The target was a Cro/CI family transcriptional regulator from Bacillota, possibly a single domain of it, and the binder was an antibody Fv.

Target sequence: MYQRIRDLREDNDFTQKFVAEKLSFSSTNYAKIERGEVVLTAEILIKLSALYNVSTDYILGLSDCSQRIKQKIK

Starting design: VH: EVQLQQSGTVLARPGASVKMSCEASGYNIADRALHWLKKRPGQGLEWIGTIVLRIDFISYNQRFKGKAKLTAVTSTSTAYMELSSLTNEDSAVYYCTRAIRTGEYLGGFGYWGQGTTLTVSS VL: DIQMTQTTSSLSASLGDRVTISCRASQDIEKDLTWYQQKPDGTVKLLIYYTSNLYSGVPSRFSGSGSGTDYSLTISNLEQEDVANYFCQQRDDYPFTFGGGTKLEIK

The site centred on an acidic helical stretch of the target (D7, E10, D11) and the residues following it (N12, D13, F14, T15), with the aromatic F18 and Y52 alongside. Numbering runs sequentially along each chain, not by an antibody scheme. Binder residues are marked heavy or light, and unmarked residues belong to the target.

All structures and outcomes here came from computation, and none was measured experimentally. Each round was compared with the parent sequence, the best design up to that point.

## Round 1

The first changes were heavy V52I/A99S. The valine, in CDR-H2, had rested against N12, and the alanine, in CDR-H3, had only grazed D13. Predicted binding was improved, and both entered the parent sequence. The isoleucine reached F14 as well as N12, and the serine hydrogen-bonded to D13, although light Y94 lost its bond to the D13 backbone. Either the added packing or the new polar contact could explain the gain.

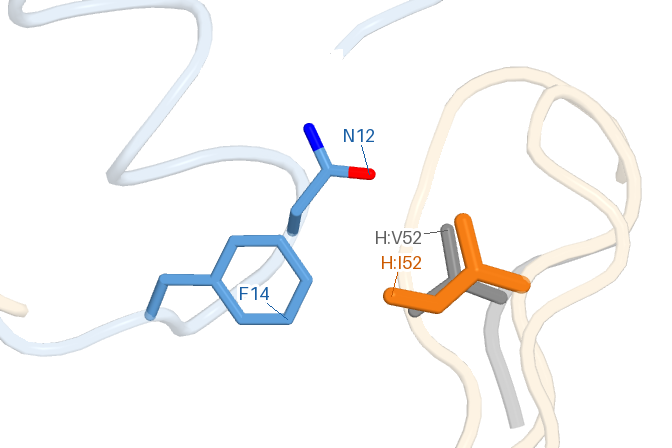
Heavy V52I beside target N12 and F14, with the old side chain in gray, the new one in orange and target residues in blue. Here and below, any dashes link polar atoms that lie close in one sampled model; the text follows the consensus of the predictions, so the two can differ.

## Round 2

Heavy R101I/T102L altered two CDR-H3 neighbours. The arginine had formed salt bridges with D7 and D11, and the threonine had hydrogen-bonded to E10 through both backbone and side chain. The pair was predicted to be very harmful. The variant could not be placed reliably on the target, probably because hydrocarbon side chains offered these carboxylates neither charge nor hydrogen bonds.

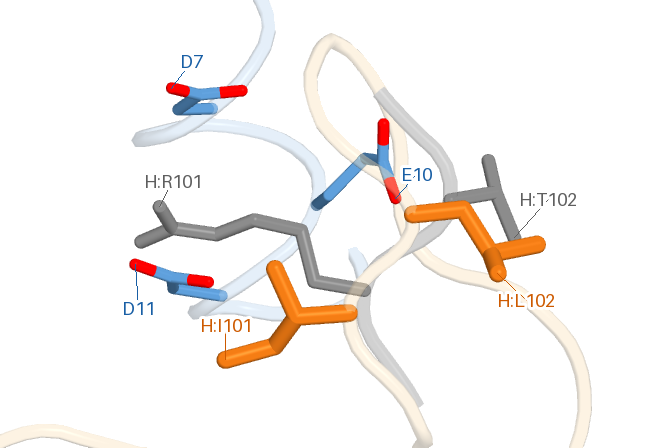
Heavy R101I/T102L, overlaid on the earlier design's pose, with target D7, E10 and D11.

## Round 3

In heavy R54S/T102Q, the CDR-H2 arginine had bonded to N53 through its backbone, and the threonine had held E10. Predicted binding was sharply reduced. The serine merely brushed N12, and the glutamine kept only the backbone bond to E10. Either loss may have contributed.

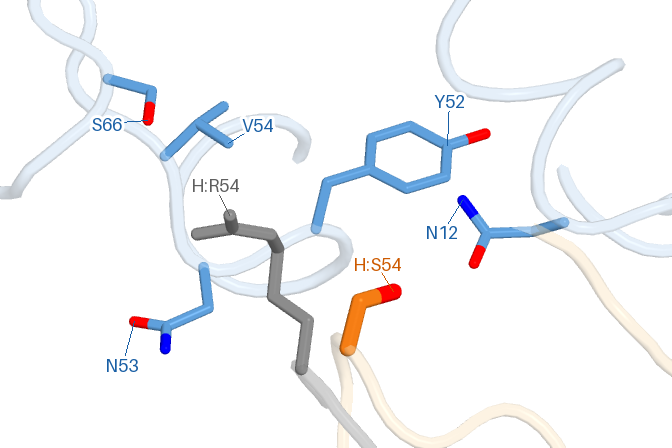
Heavy R54S with target N12, Y52, N53, V54 and S66.

## Round 4

Heavy L106W was combined with light D93G. The CDR-H3 leucine had lain across E10, D13, F14 and T15, while the aspartate had no stable target contact. Predicted binding was essentially unchanged, so the parent sequence stayed. The tryptophan touched E10 and hydrogen-bonded to D13, and the glycine made no lasting contact. Heavy T102 lost its E10 bonds, and light R91 traded its D13 salt bridge for contacts with T15 and the F14 backbone, coming close to the like-charged R9. Gains and losses apparently cancelled.

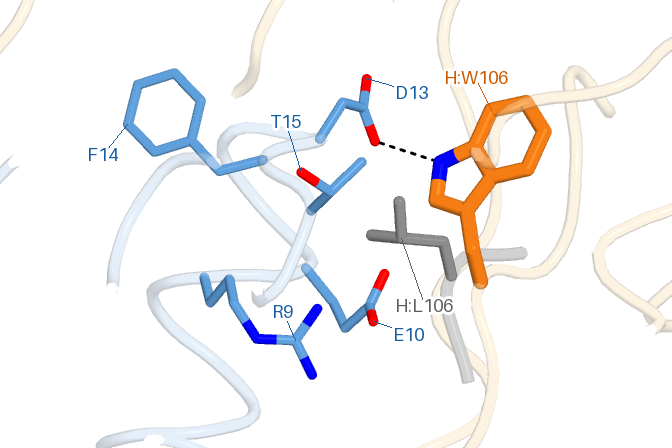
Heavy L106W among target R9, E10 and D13 to T15.

## Round 5

Heavy R54A, made alone, replaced the arginine whose backbone bonded to N53. It was predicted to be harmful. The alanine retained that bond, so the contacts did not explain the decline. Since the site is acidic, the missing positive charge may have mattered, as it may have with serine in round 3.

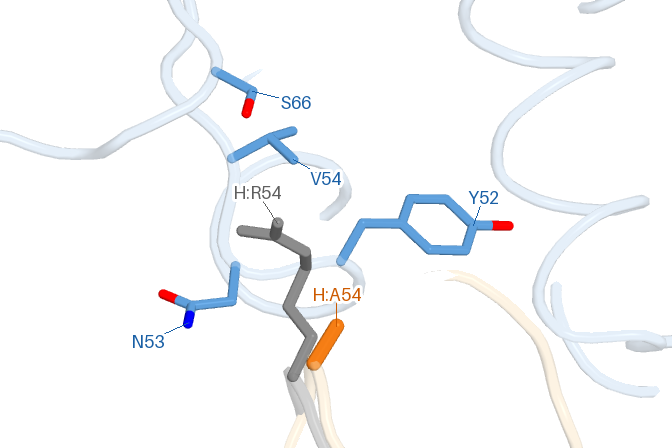
Heavy R54A near target Y52, N53, V54 and S66.

## Round 6

Next came light D32S/R91K. The CDR-L1 aspartate had no persistent target contact, and the CDR-L3 arginine had a salt bridge with D13. The pair was predicted to be helpful and was carried forward. The lysine kept the bridge, and the serine stayed off the target. Light Y94 regained its bond to the D13 backbone and, with light F96, settled against T15, while heavy A33 lost touch with D13. The slimmer cation may have let CDR-L3 sit better, or removing a negative charge may have suited the acidic site.

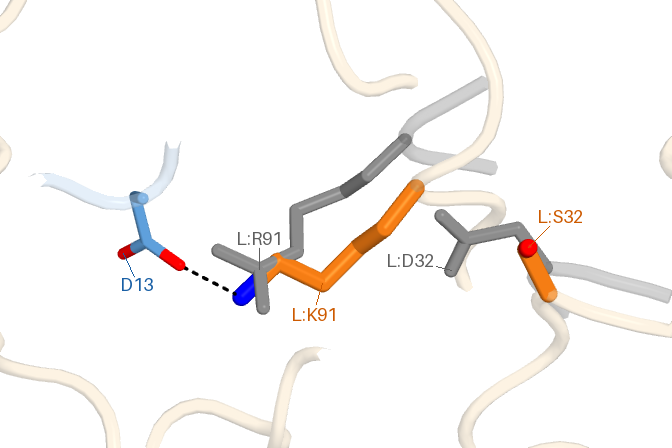
Light D32S/R91K with target D13.

## Round 7

Heavy T102N/L106T replaced the threonine bonded to E10 and the leucine spanning E10 and D13 to T15. Predicted binding was greatly reduced. The asparagine kept only the backbone bond, and the new threonine scarcely reached R9 and E10. Heavy E104 also lost its backbone bond to E10, and light D92 its salt bridge with K17, suggesting a wider loosening of the interface.

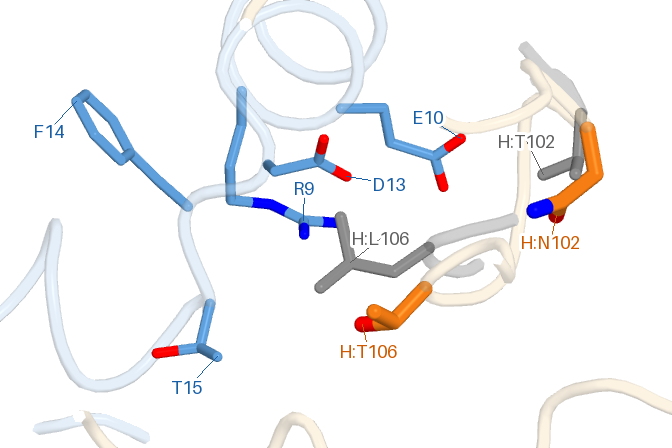
Heavy T102N/L106T facing target R9, E10 and D13 to T15.

## Round 8

Before heavy I55S/Y105E, the CDR-H2 isoleucine had leaned on F14 and Y52, and the tyrosine had just skimmed E10. These changes were predicted to be harmful. The serine kept Y52 and hydrogen-bonded to N12 but gave up F14, and light Y94 and F96 lost their packing with T15. Poorer coverage of the aromatic patch was a plausible cause, as was the new glutamate near E10.

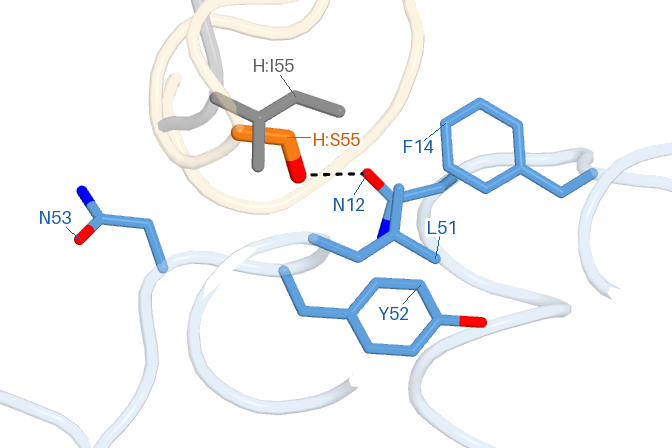
Heavy I55S with target N12, F14, L51, Y52 and N53.

## Round 9

Heavy T102A/L106I returned to the threonine holding E10 and the leucine covering E10 and D13 to T15. The pair was predicted to be strongly harmful. The alanine had no hydroxyl for E10, the isoleucine only grazed R9 and E10, and light Y94 and F96 again lost their packing with T15. Isoleucine branches closer to the backbone than leucine, so it may have lacked the right shape despite being equally hydrophobic.

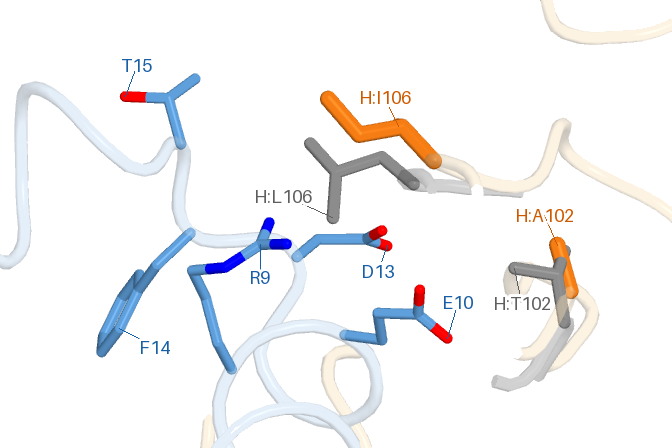
Heavy T102A/L106I beside target R9, E10 and D13 to T15.

## Round 10

Heavy S99K was paired with light D92Y. The serine had hydrogen-bonded to D13, and the aspartate had formed a salt bridge with K17. Predicted binding was much reduced. The lysine gained a salt bridge and a hydrogen bond with E10 but no longer bonded to D13, while the tyrosine hardly touched T15. The new contacts apparently could not make up for the two lost pairings.

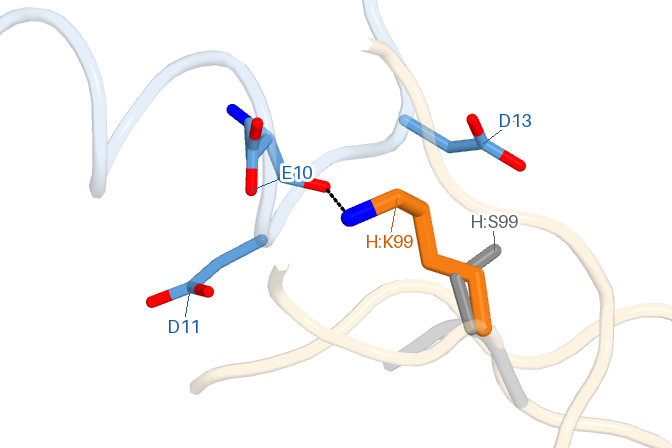
Heavy S99K with target E10, D11 and D13.

## Round 11

Heavy L106T alone replaced the leucine lying over E10 and D13 to T15. Predicted binding was reduced. The threonine only brushed R9, and light Y94 and F96 lost their packing with T15, so the leucine's reach seemed to support the neighbouring light chain too. The decline was smaller than in round 7, implying that heavy T102N had added a cost of its own.

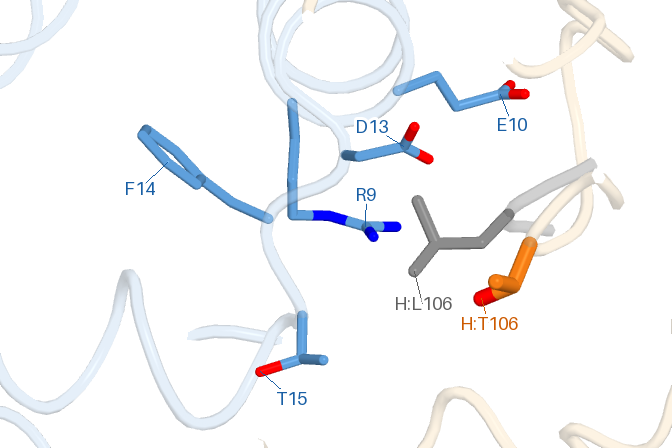
Heavy L106T near target R9, E10 and D13 to T15.

## Round 12

Heavy G103S put a side chain on a CDR-H3 glycine whose backbone bonded to Q3 and E10. It was predicted to be harmless, but offered no clear gain and was not kept. The serine preserved both bonds and added one to D7. There seemed to be room for it, though the extra bond may only have replaced one to water.

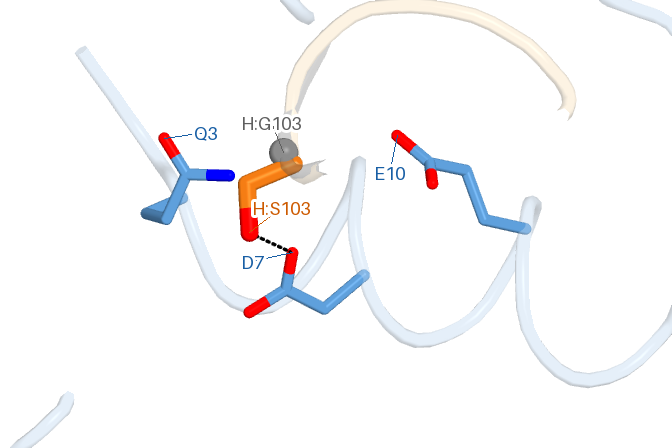
Heavy G103S with target Q3, D7 and E10.

## Round 13

Heavy I55T came with light Y94F. The isoleucine had contacted F14 and Y52, while the CDR-L3 tyrosine had touched T15 and F18 and bonded to the backbone of D13 and T15. Together they were predicted to be harmful. The threonine, like serine earlier, kept Y52 and exchanged F14 for a bond to N12. The phenylalanine lay against F14 and F18 but had no hydroxyl to bond with. Either change could have been responsible.

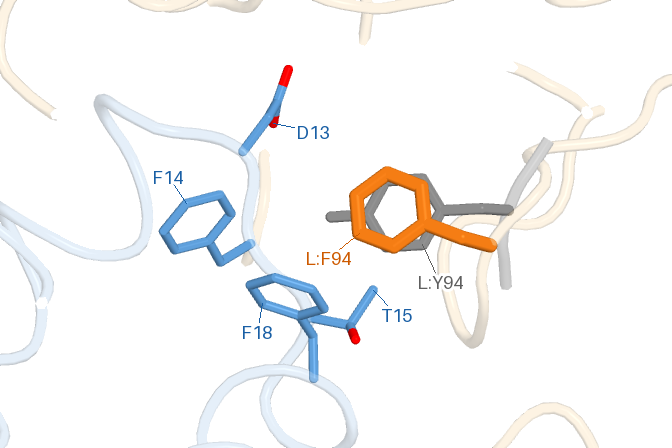
Light Y94F beside target D13, F14, T15 and F18.

## Round 14

Heavy H35F/F109D replaced a CDR-H1 histidine hydrogen-bonded to D13 and a CDR-H3 phenylalanine at the edge of the same residue. Predicted binding was severely reduced, and no dependable binding pose emerged. D13 would have lost a polar partner and gained a negative neighbour, both likely unfavorable.

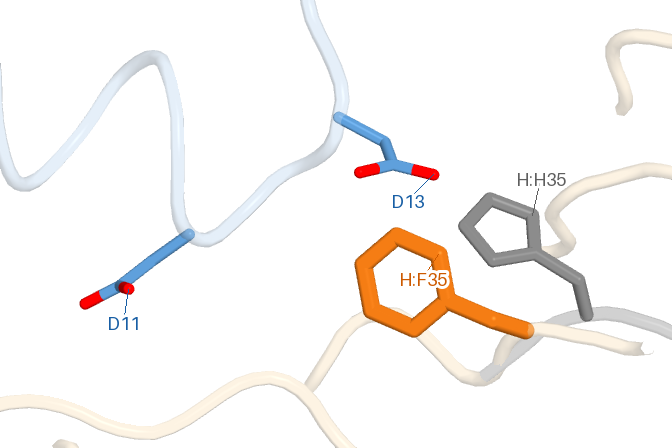
Heavy H35F with target D11 and D13.

## Round 15

In heavy S99H/I100R, the serine had bonded to D13 and the isoleucine had lightly touched E10. The combination was predicted to be harmful. The histidine bonded to D11 and the E10 backbone, heavy E104 gained a backbone bond to R9, and the arginine found no stable partner. As in round 10, a larger residue at heavy 99 gave up the D13 bond, which may have cost more than the new bonds returned.

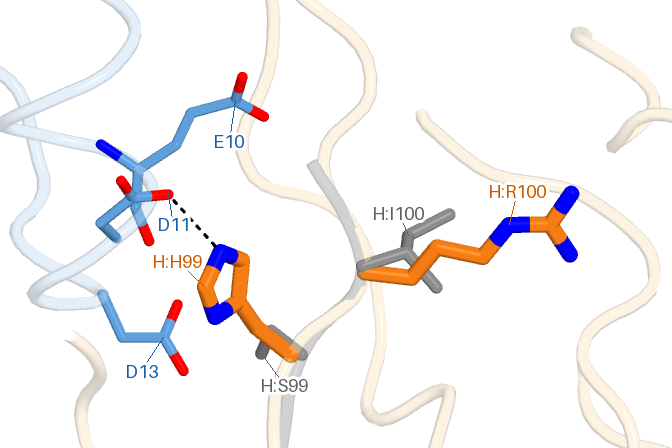
Heavy S99H/I100R near target E10, D11 and D13.

## Round 16

Light Y94H replaced the tyrosine that touched T15 and F18 and bonded to the backbone of D13 and T15. Predicted binding was improved, and the change joined the parent sequence. The histidine nestled against F14, T15 and F18 and kept the T15 backbone bond, while light F96 gained contact with D13. The smaller ring probably fitted more closely while still providing a polar group.

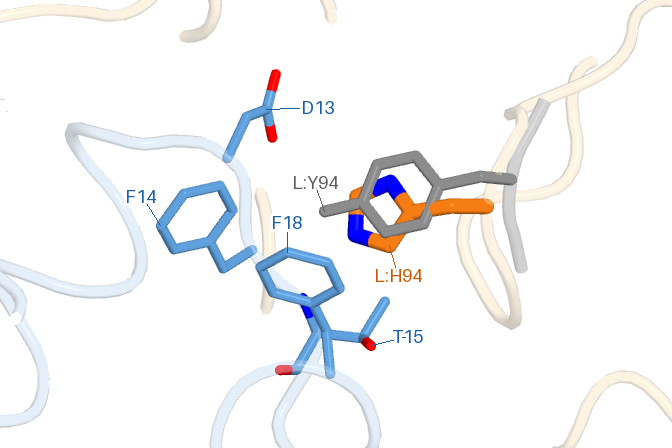
Light Y94H among target D13, F14, T15 and F18.

## Round 17

Heavy F57L and light H94L replaced two rings. The CDR-H2 phenylalanine had rested on F14 and F18, and the histidine had touched both while bonding to T15. Predicted binding was reduced. Heavy L57 reached only F14, light L94 had no consistent contact, and light F96 lost D13 and T15. Flat rings appeared to cover this patch better than leucines, though the two effects were not separated.

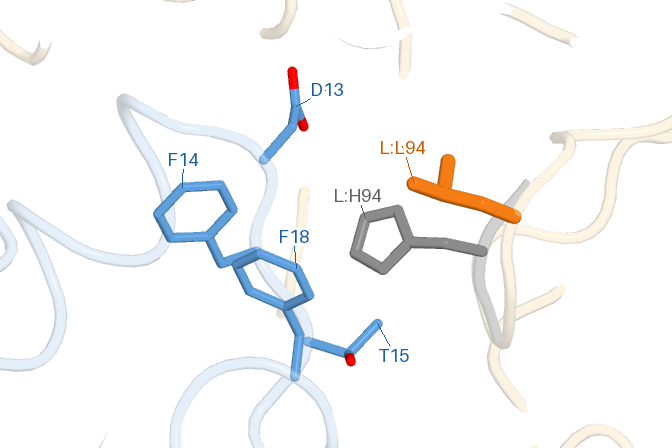
Light H94L with target D13, F14, T15 and F18.

## The resulting design

The best design was that of round 16, carrying heavy V52I/A99S and light D32S/R91K/Y94H. Its interface was modelled with confidence, and its predicted binding was greatly improved over the start.

Final sequence: VH: EVQLQQSGTVLARPGASVKMSCEASGYNIADRALHWLKKRPGQGLEWIGTIILRIDFISYNQRFKGKAKLTAVTSTSTAYMELSSLTNEDSAVYYCTRSIRTGEYLGGFGYWGQGTTLTVSS VL: DIQMTQTTSSLSASLGDRVTISCRASQDIEKSLTWYQQKPDGTVKLLIYYTSNLYSGVPSRFSGSGSGTDYSLTISNLEQEDVANYFCQQKDDHPFTFGGGTKLEIK

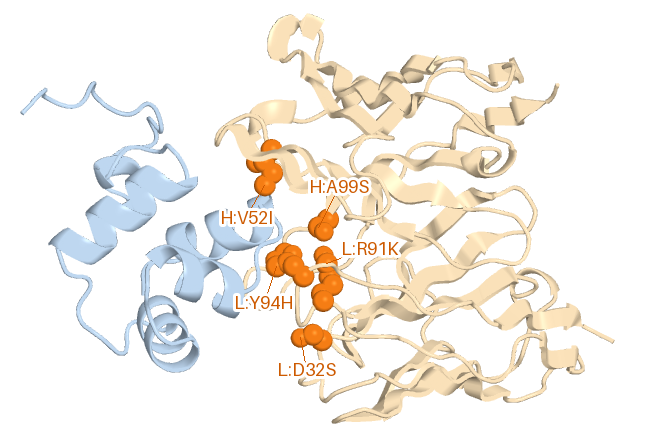
The whole final complex, with the target in pale blue, the binder in pale orange and side chains that differ from the start as orange spheres.

## What the target wants

Along the acidic helix, the predictions favored positive charges and hydrogen-bond donors: heavy R32 and R101 for D11 and D7, and the backbone of heavy 102 to 104 for E10. Threonine was preferred at heavy 102, as every variant replacing it fared far worse, although each carried a second change. Around D13, the favored partners were heavy H35, a small hydroxyl at heavy 99 and a cation at light 91. Heavy R54, near N53, did better than alanine.

Across F14, T15, F18 and Y52, the predictions favored well-fitted packing: isoleucines at heavy 52 and 55, phenylalanine at heavy 57, leucine at heavy 106, and a compact ring able to hydrogen-bond at light 94. Tryptophan at heavy 106, made alongside light D93G, and serine at heavy 103 were tolerated without benefit.

The predictions argued against hydrophobic replacements for the carboxylates' partners, new acids near E10 or D13, small polar residues at heavy 55, long or bulky ones at heavy 99, and threonine or isoleucine at heavy 106. Much of this rested on paired changes, and the clearest single-change evidence was for heavy R54, heavy L106 and light H94.